The target is an acyl carrier protein from Actinomycetes, or possibly one domain of it. The binder is a nanobody (VHH), and its site is a largely hydrophobic surface of helices and adjoining loops that also holds several polar and charged residues.

Target sequence: MRTTSKSAMDGVIDFLRQRSPAVDGTDWSQDLIDMRILDSLAFVEFMFLLEELSGAQIDPQMIDVENFRTLERIDRAFFGGKGT

Starting nanobody: QVQLQESGGGLVQAGGSLRLSCAASGTINGLNIMGWYRQAPGKERELVASIVIVGITDYADSVKGRFTISRDNAKNTVYLQMNSLKPEDTAVYYCAVTLFSRVRPGERYDYWGQGTQVTVSS

Predicted complex (target, then binder):
Amino acid sequence: MRTTSKSAMDGVIDFLRQRSPAVDGTDWSQDLIDMRILDSLAFVEFMFLLEELSGAQIDPQMIDVENFRTLERIDRAFFGGKGT
Amino acid sequence: QVQLQESGGGLVQAGGSLRLSCAASGTINGLNIMGWYRQAPGKERELVASIVIVGITDYADSVKGRFTISRDNAKNTVYLQMNSLKPEDTAVYYCAVTLFSRVRPGERYDYWGQGTQVTVSS
């Protein structure tokens, strides 16, 4: 139930699904870290994607790995929870 | 420009442990990956472990469960704890840092240490 036909979280989900088809774009509580979707290089690419989608530069010193555990947390941390 | 200084290598018996350290000096701003590679005689250099600034790690299959990478972001220092060492772990171990450009997306800069010898005797 998104407010637009396209959202930043659609881009996030597409990125993650390209790396693991097991990512369920409708289950925003799924533990993405336990799924080991992001190796170190993929994580760097993901950070650049998040900057592009959010339109903001992300401060590496303020990054908390728990912000990436679930789609819900990613949405809250980088898009203010408006991706739902 | 980044300079890397490894320490902690040496000779150890099979089953033993070593802890490698690598201190990075110079400018390490932005997104980066610190890691350890190794090269045995007659073999290609291979990734052992890497860690990104937020703590996400990767390990070669051959070292999973035995080696642990960690980093101290305040000191720009990466560590490799090597347990249950085997003779096949014998190699020169290299510290590496990869920096990623925000200004020129797609550009990356790799920096390498001089290497430290790890020898595991049976």
């Amino acid at each position: 139930m998104r407010t637009t036909s396209k959202s930043a979280m659609d881009g996030v989900i597409d990125f993650l699904r390209q790396r693991s088809p097991a990512v369920d774009g409708t289950d925003w509580s799924q533990d993405l870290i336990d799924m080991r979707i992001l190796d170190s290089l993929a994580f760097v690419e993901f950070m650049f994607l998040l900057e592009e989608l959010s339109g903001a530069q992300i401060d590496p010193q303020m990054i908390d790995v728990e912000n990436f555990r679930t789609l819900e947390r990613i949405d809250r941390a980088f898009f203010g929870g408006k991706g739902t | 420009q980044v300079q890397l200084q490894e320490s902690g290598g040496g000779l150890v018996q099979a089953g033993g442990s070593l802890r490698l350290s690598c201190a990075a000096s110079g400018t390490i701003n932005g997104l980066n990956i610190m890691g350890w590679y190794r090269q045995a005689p007659g073999k290609e250099r291979e990734l052992v472990a890497s860690i990104v600034i937020v703590g996400i790690t990767d390990y070669a299959d051959s070292v999973k469960g035995r080696f642990t990478i960690s980093r101290d972001n305040a000191k720009n220092t990466v560590y490799l704890q090597m347990n249950s060492l085997k003779p096949e772990d014998t190699a020169v171990y290299y510290c590496a840092v990869t920096l990623f450009s925000r200004v020129r997306p797609g550009e990356r800069y790799d920096y390498w240490g001089q290497g430290t010898q790890v020898t595991v005797s049976s």

Residues are numbered sequentially along each chain, not by an antibody scheme. All structures and effects described here are computed, and none has been confirmed by experiment. Each mutant is built on and compared with the reference, meaning the best design up to that point.

## Mutant 1: position 30

The CDR1 substitution p.Gly30Asn is predicted to be neutral and is not kept. Glycine only grazes target Pro60, and asparagine does the same, so the added amide finds no steady partner.

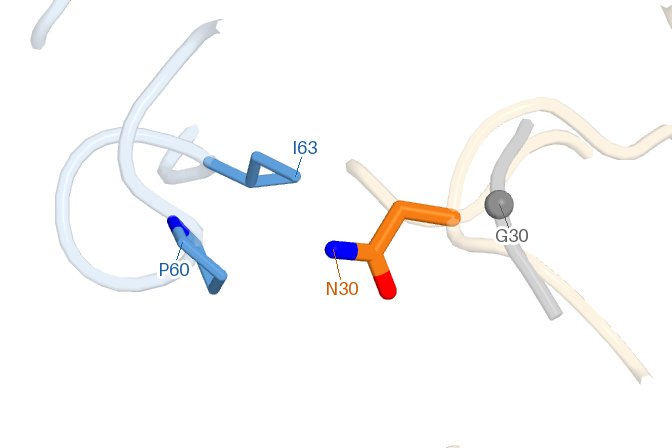
Close-up of p.Gly30Asn, with the old side chain in gray, the new one in orange and target Pro60 and Ile63 in blue. These views use one predicted model apiece and draw its polar contacts as dashes; only those that persist from model to model count as bonds in the text.

## Mutant 2: positions 52 and 102

Together, p.Val52Leu in CDR2 and p.Arg102Tyr in CDR3 are strongly disfavored by the calculation. In the reference, Val52 rests against target Ser40 and Phe43, while Arg102 forms a salt bridge with target Glu51, lies along Gln57 and hydrogen bonds to the Ile58 backbone. The mutant cannot be placed reliably on the target. Crowding by leucine and loss of the positive charge are both plausible causes, which this pair cannot separate.

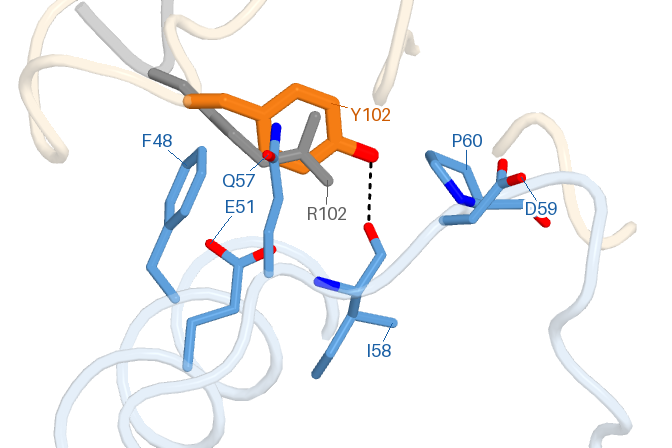
The p.Arg102Tyr substitution, with target Phe48, Glu51, Gln57 and Ile58.

## Mutant 3: positions 56 and 58

The CDR2 pair p.Ile56Leu and p.Asp58Lys is expected to leave affinity about the same and is not retained. Leu56 keeps isoleucine's contact with target Phe43 but loses Val65. Lys58 gives up aspartate's hydrogen bonds to target Ser40 and only brushes Asp39. Nearby, binder Ile53 gains hydrophobic contacts as Val54 loses them. Removing the repulsion between binder Asp58 and target Asp39 may offset the lost bonds.

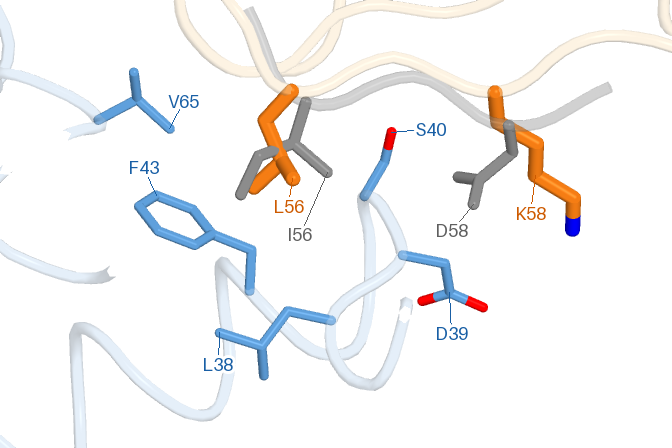
The p.Ile56Leu and p.Asp58Lys substitutions near target Asp39, Ser40, Phe43 and Val65.

## Mutant 4: position 102

In CDR3, p.Arg102Trp is predicted to be deleterious. No dependable binding arrangement emerges, so tryptophan's contacts are unknown. Its rigid, uncharged ring cannot reproduce arginine's salt bridge to target Glu51, which suggests that this polar part of the site prefers a long, flexible cation.

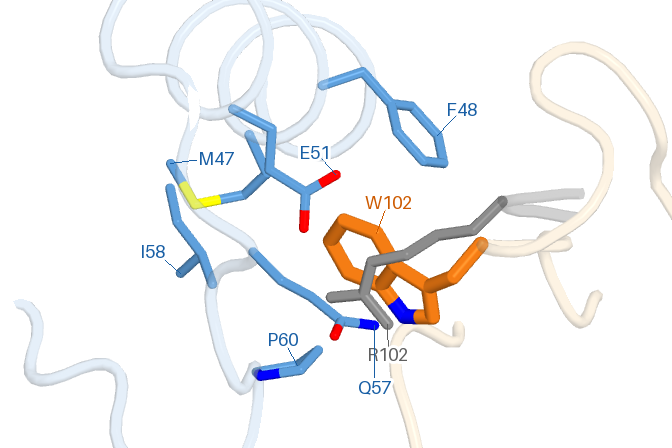
The p.Arg102Trp substitution beside target Phe48, Glu51, Gln57 and Ile58.

## Mutant 5: position 109

The calculation is indifferent to p.Tyr109Glu in CDR3, and the reference stays as it is. Neither residue makes a lasting contact with the target, which probably explains why an aromatic ring can be traded for a negative charge.

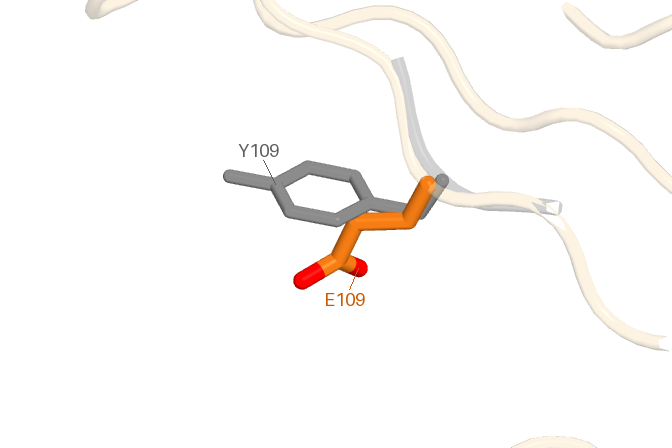
The p.Tyr109Glu substitution, with no target residue close enough to draw.

## Mutant 6: position 33

The binder's CDR1 substitution p.Ile33Tyr is expected to reduce affinity sharply. Isoleucine sits against Ser40 and Val44 on a target helix, whereas the tyrosine mutant yields no trustworthy complex. A likely reading is that the space against this helix fits a branched aliphatic group but not a large phenol ring.

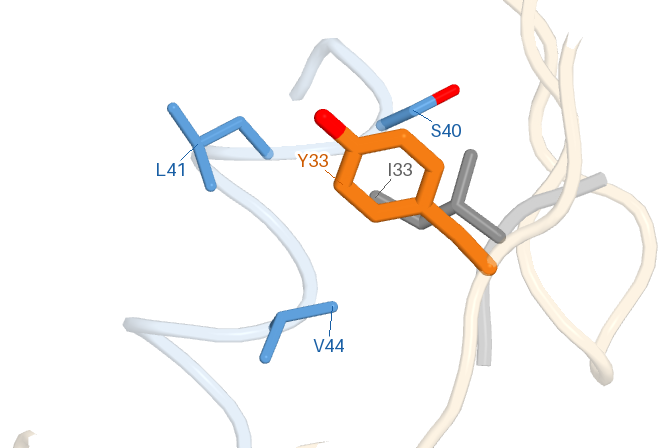
The p.Ile33Tyr substitution facing target Ser40, Leu41 and Val44.

## Mutant 7: positions 30 and 31

Combining p.Gly30Asn with p.Leu31Met in CDR1 is predicted to be beneficial, and both enter the reference. Asn30 now hydrogen bonds to target Asp59 and leans on Pro60. Met31 retains leucine's contacts with target Met47, Phe48 and Pro60, though not Val44, and binder Arg102 loses its close packing against target Glu51.

Since p.Gly30Asn alone is neutral, the gain appears to need methionine, either by itself or with asparagine. Its flexible, unbranched chain may let the loop settle where the amide can find a partner.

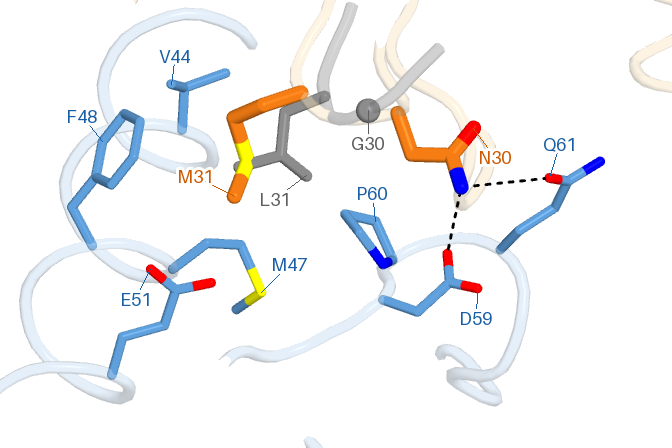
The p.Leu31Met and p.Gly30Asn substitutions with target Val44, Met47, Phe48, Asp59 and Pro60.

## Mutant 8: position 56

The calculation disfavors p.Ile56Thr in CDR2. Threonine still touches target Phe43 and adds target Ile33, but the surrounding contacts shift: binder Met31 and Ile53 leave target Pro60, while binder Ile53 and Val54 pick up target Ile63 and Phe68, respectively. A smaller, more polar side chain probably covers this hydrophobic patch less well.

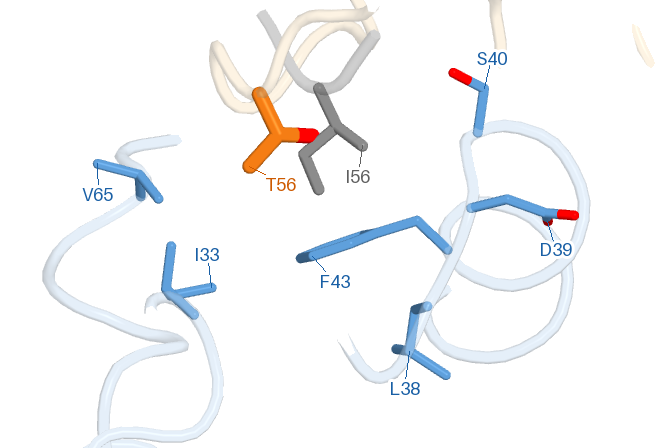
The p.Ile56Thr substitution among target Ile33, Leu38, Phe43 and Val65.

## Mutant 9: position 33

Shortening a binder CDR1 side chain through p.Ile33Val is expected to reduce affinity. Valine keeps target Ser40 but exchanges Val44 for Leu41. New contacts from CDR2 to target Val65 and Ser40 do not compensate. Taken with the tyrosine result, this suggests a narrow size preference, with isoleucine just long enough to reach target Val44.

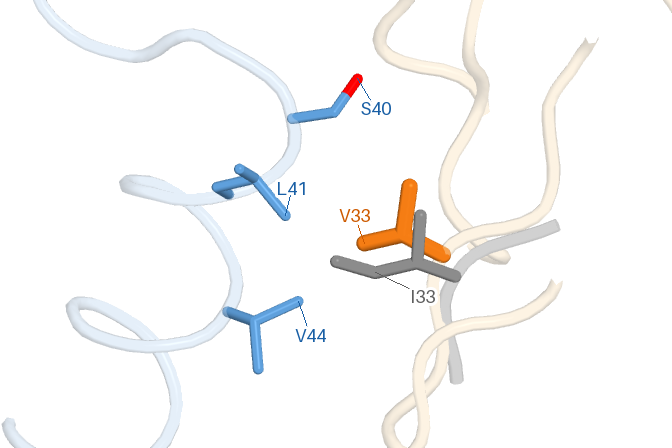
The p.Ile33Val substitution next to target Ser40, Leu41 and Val44.

## Mutant 10: position 100

The CDR3 substitution p.Phe100Leu is predicted to be deleterious. Like phenylalanine, leucine contacts target Leu41, Val44 and Phe48, and it also reaches Glu45. Elsewhere, binder Met31 gains contact with target Ile58, while binder Arg102 loses its hydrogen bond to that residue. Touching more residues need not mean a better fit, and the broad phenyl ring may simply match this surface more closely.

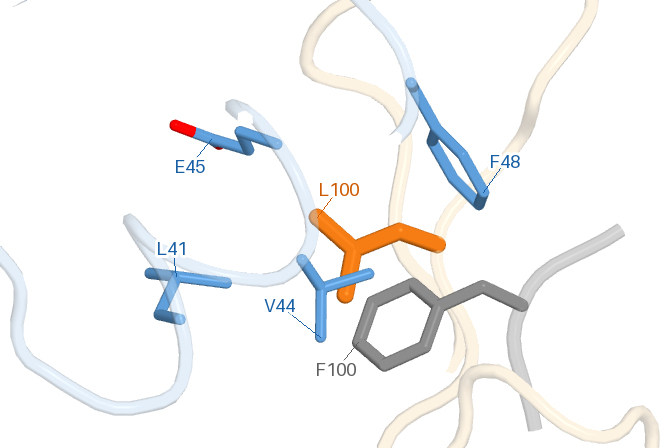
The p.Phe100Leu substitution against target Leu41, Val44, Glu45 and Phe48.

## Mutant 11: position 58

In CDR2, p.Asp58Met is predicted to be neutral, so aspartate stays. Methionine lies against target Asp39 without the charge repulsion but forfeits the hydrogen bonds to Ser40, and binder Val54 loses target Ile63. As with lysine, gains and losses may cancel, or the position may contribute little either way.

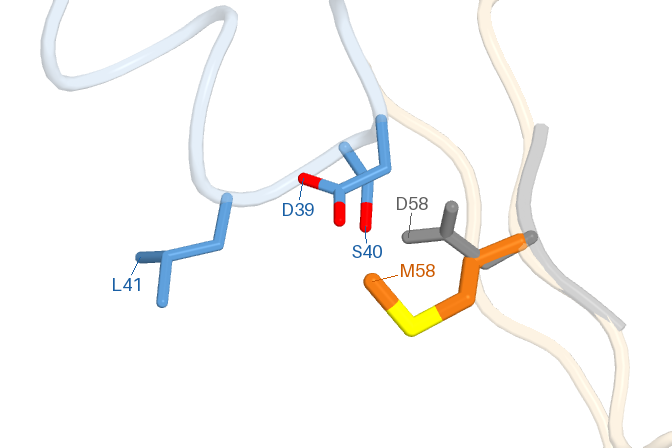
The p.Asp58Met substitution near target Asp39, Ser40 and Leu41.

## Mutant 12: positions 30 and 31

The CDR1 pair p.Asn30Ser and p.Met31Phe leaves expected affinity essentially unchanged and is not carried forward. Ser30 lacks the hydrogen bond to target Asp59 and only skims Pro60 and Ile63. Phe31 holds target Met47 and Phe48 but contacts Glu51 in place of Pro60. Binder Arg102 also loses its bond to the target Ile58 backbone. Either these hydrogen bonds are dispensable, or new packing, including CDR2 contacts with target Ile63 and Val65, makes up for them.

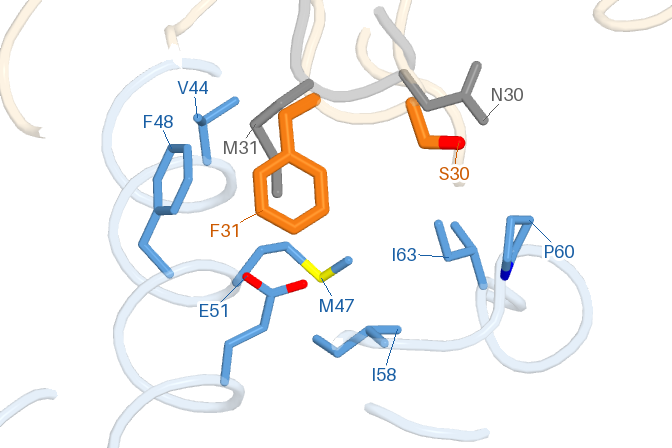
The p.Met31Phe and p.Asn30Ser substitutions with target Met47, Phe48, Glu51, Pro60 and Ile63.

## Mutant 13: positions 52 and 100

Pairing p.Val52Ile in CDR2 with p.Phe100Tyr in CDR3 is predicted to be highly deleterious. The reference sets Val52 against target Ser40 and Phe43, and Phe100 against target Leu41, Val44 and Phe48, but the mutant's placement is too uncertain to describe. An extra methyl group could crowd the first spot, and burying a hydroxyl could be costly at the second. Neither substitution can be singled out.

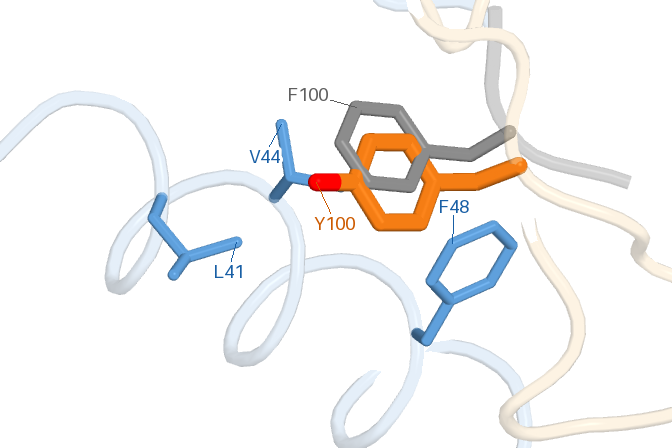
The p.Phe100Tyr substitution with target Leu41, Val44 and Phe48.

## Mutant 14: position 99

The calculation favors p.Leu99Gln in CDR3, which joins the reference. Neither leucine nor glutamine touches the target consistently, so the contacts do not explain the gain. An indirect effect on the loop carrying binder Phe100 and Arg102 is possible.

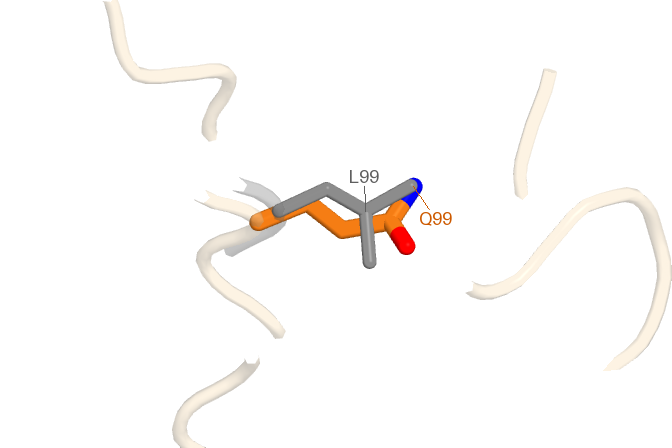
The p.Leu99Gln substitution, with no target residue near enough to be shown.

## Mutant 15: position 52

The CDR2 substitution p.Val52Ala is expected to reduce affinity. Valine spans target Ser40 and Phe43, while alanine reaches only Ser40. Binder Val54 also loses target Pro60, and binder Ile56 gains target Asp39. Removing valine's methyl groups probably leaves a gap beside the target's aromatic ring.

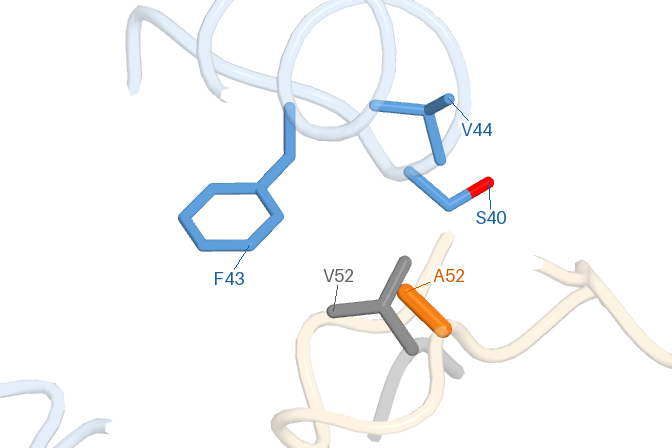
The p.Val52Ala substitution opposite target Ser40, Phe43 and Val44.

## Mutant 16: position 100

In CDR3, p.Phe100Pro is heavily disfavored by the calculation. Proline keeps target Leu41 and Val44 but loses Phe48, and binder Arg102 lets go of target Gln57 and the Ile58 backbone. Because proline also restricts backbone geometry, it may both shrink the hydrophobic contact and distort the loop, which would account for a larger penalty than leucine incurs.

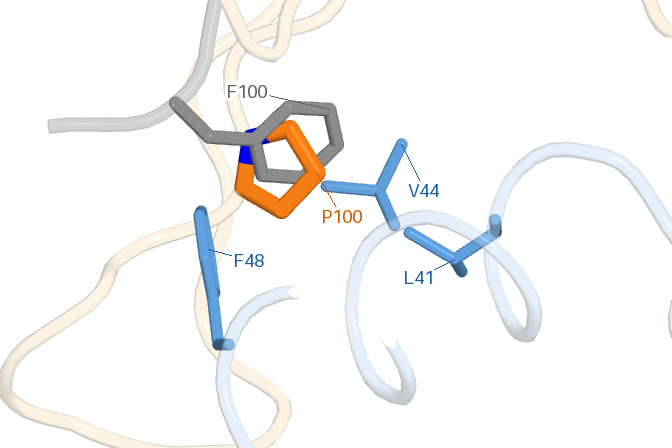
The p.Phe100Pro substitution beside target Leu41, Val44 and Phe48.

## Mutant 17: position 31

The CDR1 substitution p.Met31Trp is predicted to be deleterious. In the current reference, methionine contacts target Val44, Met47, Phe48 and Pro60. Tryptophan drops Val44 and spreads to target Glu51 and Ile58, both partners of binder Arg102, which loses its hold on target Gln57 and Ile58. Binder Ile56 also loses target Val65, although binder Asn30 gains a hydrogen bond to target Gln61. Since phenylalanine is tolerated alongside Ser30, the larger indole may exceed the available room.

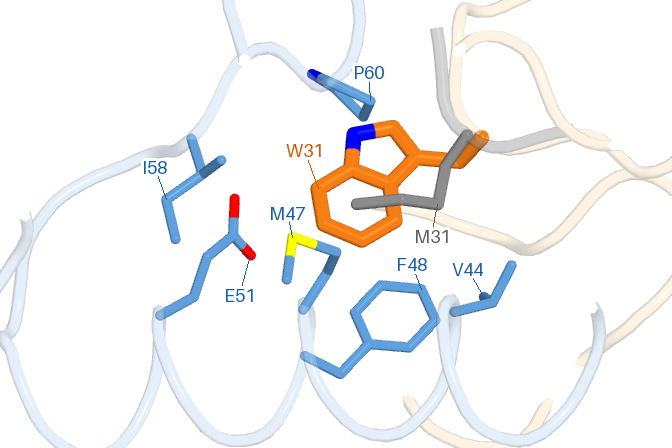
The p.Met31Trp substitution among target Val44, Met47, Phe48, Glu51, Ile58 and Pro60.

## Mutant 18: position 102

Affinity is expected to fall with p.Arg102Ser in CDR3. Serine makes only glancing contact with target Phe48, and arginine's interactions with target Glu51, Gln57 and Ile58 all disappear. Binder Asn30, Met31 and Ile53 also shift off target Pro60. With both serine and tryptophan disfavored, arginine's combination of reach and charge seems to matter more than bulk alone.

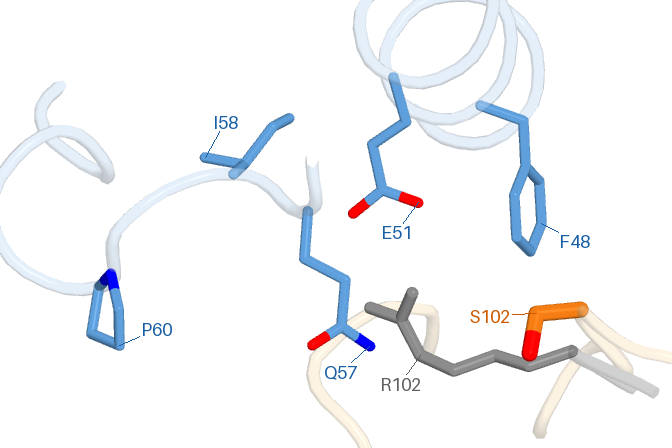
The p.Arg102Ser substitution with target Phe48, Glu51, Gln57, Ile58 and Pro60.

## Mutant 19: position 56

The CDR2 substitution p.Ile56Tyr is expected to enhance affinity greatly and is kept. Tyrosine preserves isoleucine's contacts with target Phe43 and Val65, extends to target Ile33 and Leu38, and hydrogen bonds to the Leu38 backbone. Binder Val54 leaves target Phe43 but gains Met47, Asp64 and a backbone-to-backbone hydrogen bond with Val65. Binder Met31 and Ile53 lose target Pro60 and Gln61, respectively.

The ring probably fills a hydrophobic patch that isoleucine, leucine and threonine cover only partly, while carrying a hydroxyl far enough to meet the target backbone.

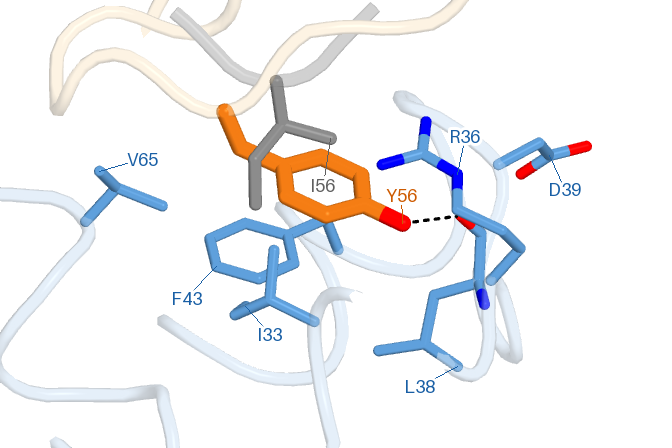
The p.Ile56Tyr substitution with target Ile33, Arg36, Leu38, Phe43 and Val65.

## The final design

Mutant 19 is the best design overall. It carries p.Gly30Asn, p.Leu31Met, p.Ile56Tyr and p.Leu99Gln, is strongly favored over the starting nanobody by the calculation, and has a confidently predicted interface.

Final sequence: QVQLQESGGGLVQAGGSLRLSCAASGTINNMNIMGWYRQAPGKERELVASIVIVGYTDYADSVKGRFTISRDNAKNTVYLQMNSLKPEDTAVYYCAVTQFSRVRPGERYDYWGQGTQVTVSS

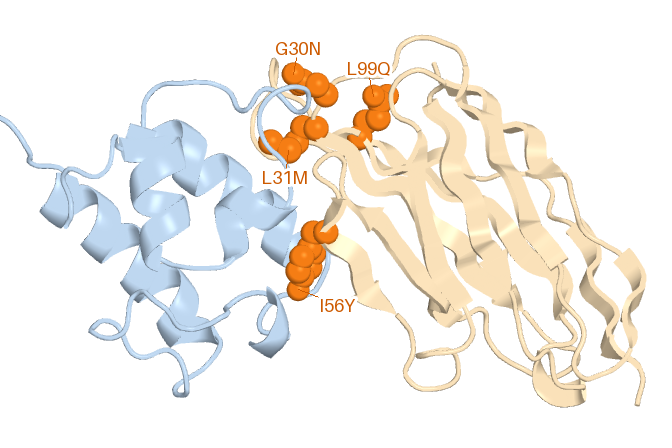
The whole final complex, with the target in pale blue, the binder in pale orange and side chains that differ from the start as orange spheres.

## What the target wants from a binder

The predictions favor closely fitted hydrophobic cover over the target's helical face. On the binder, this means isoleucine at 33 against target Ser40 and Val44, valine at 52 against target Ser40 and Phe43, and phenylalanine at 100 across target Leu41, Val44 and Phe48. Methionine at 31, paired with asparagine at 30, suits target Met47 and Phe48.

Around this core, they favor side chains that both pack and make a polar bond. Binder Tyr56 brings the largest predicted gain, covering target Ile33, Leu38, Phe43 and Val65 while bonding to backbone, and binder Arg102 supplies a long cation for target Glu51. Glutamine is preferred to leucine at binder position 99 for no evident structural reason. Binder positions 58 and 109 tolerate the substitutions tried, although Asp58 forms a salt bridge with target Arg36 in the final model and is untested in that setting.

The predictions argue against shrinking binder residues 33, 52, 56 or 100, placing tyrosine at 33 or tryptophan at 31, and replacing Arg102 with an uncharged residue. Proline at 100 is especially costly. Larger side chains at 52 and tyrosine at 100 also warrant caution, though they appear only in strongly disfavored double mutants.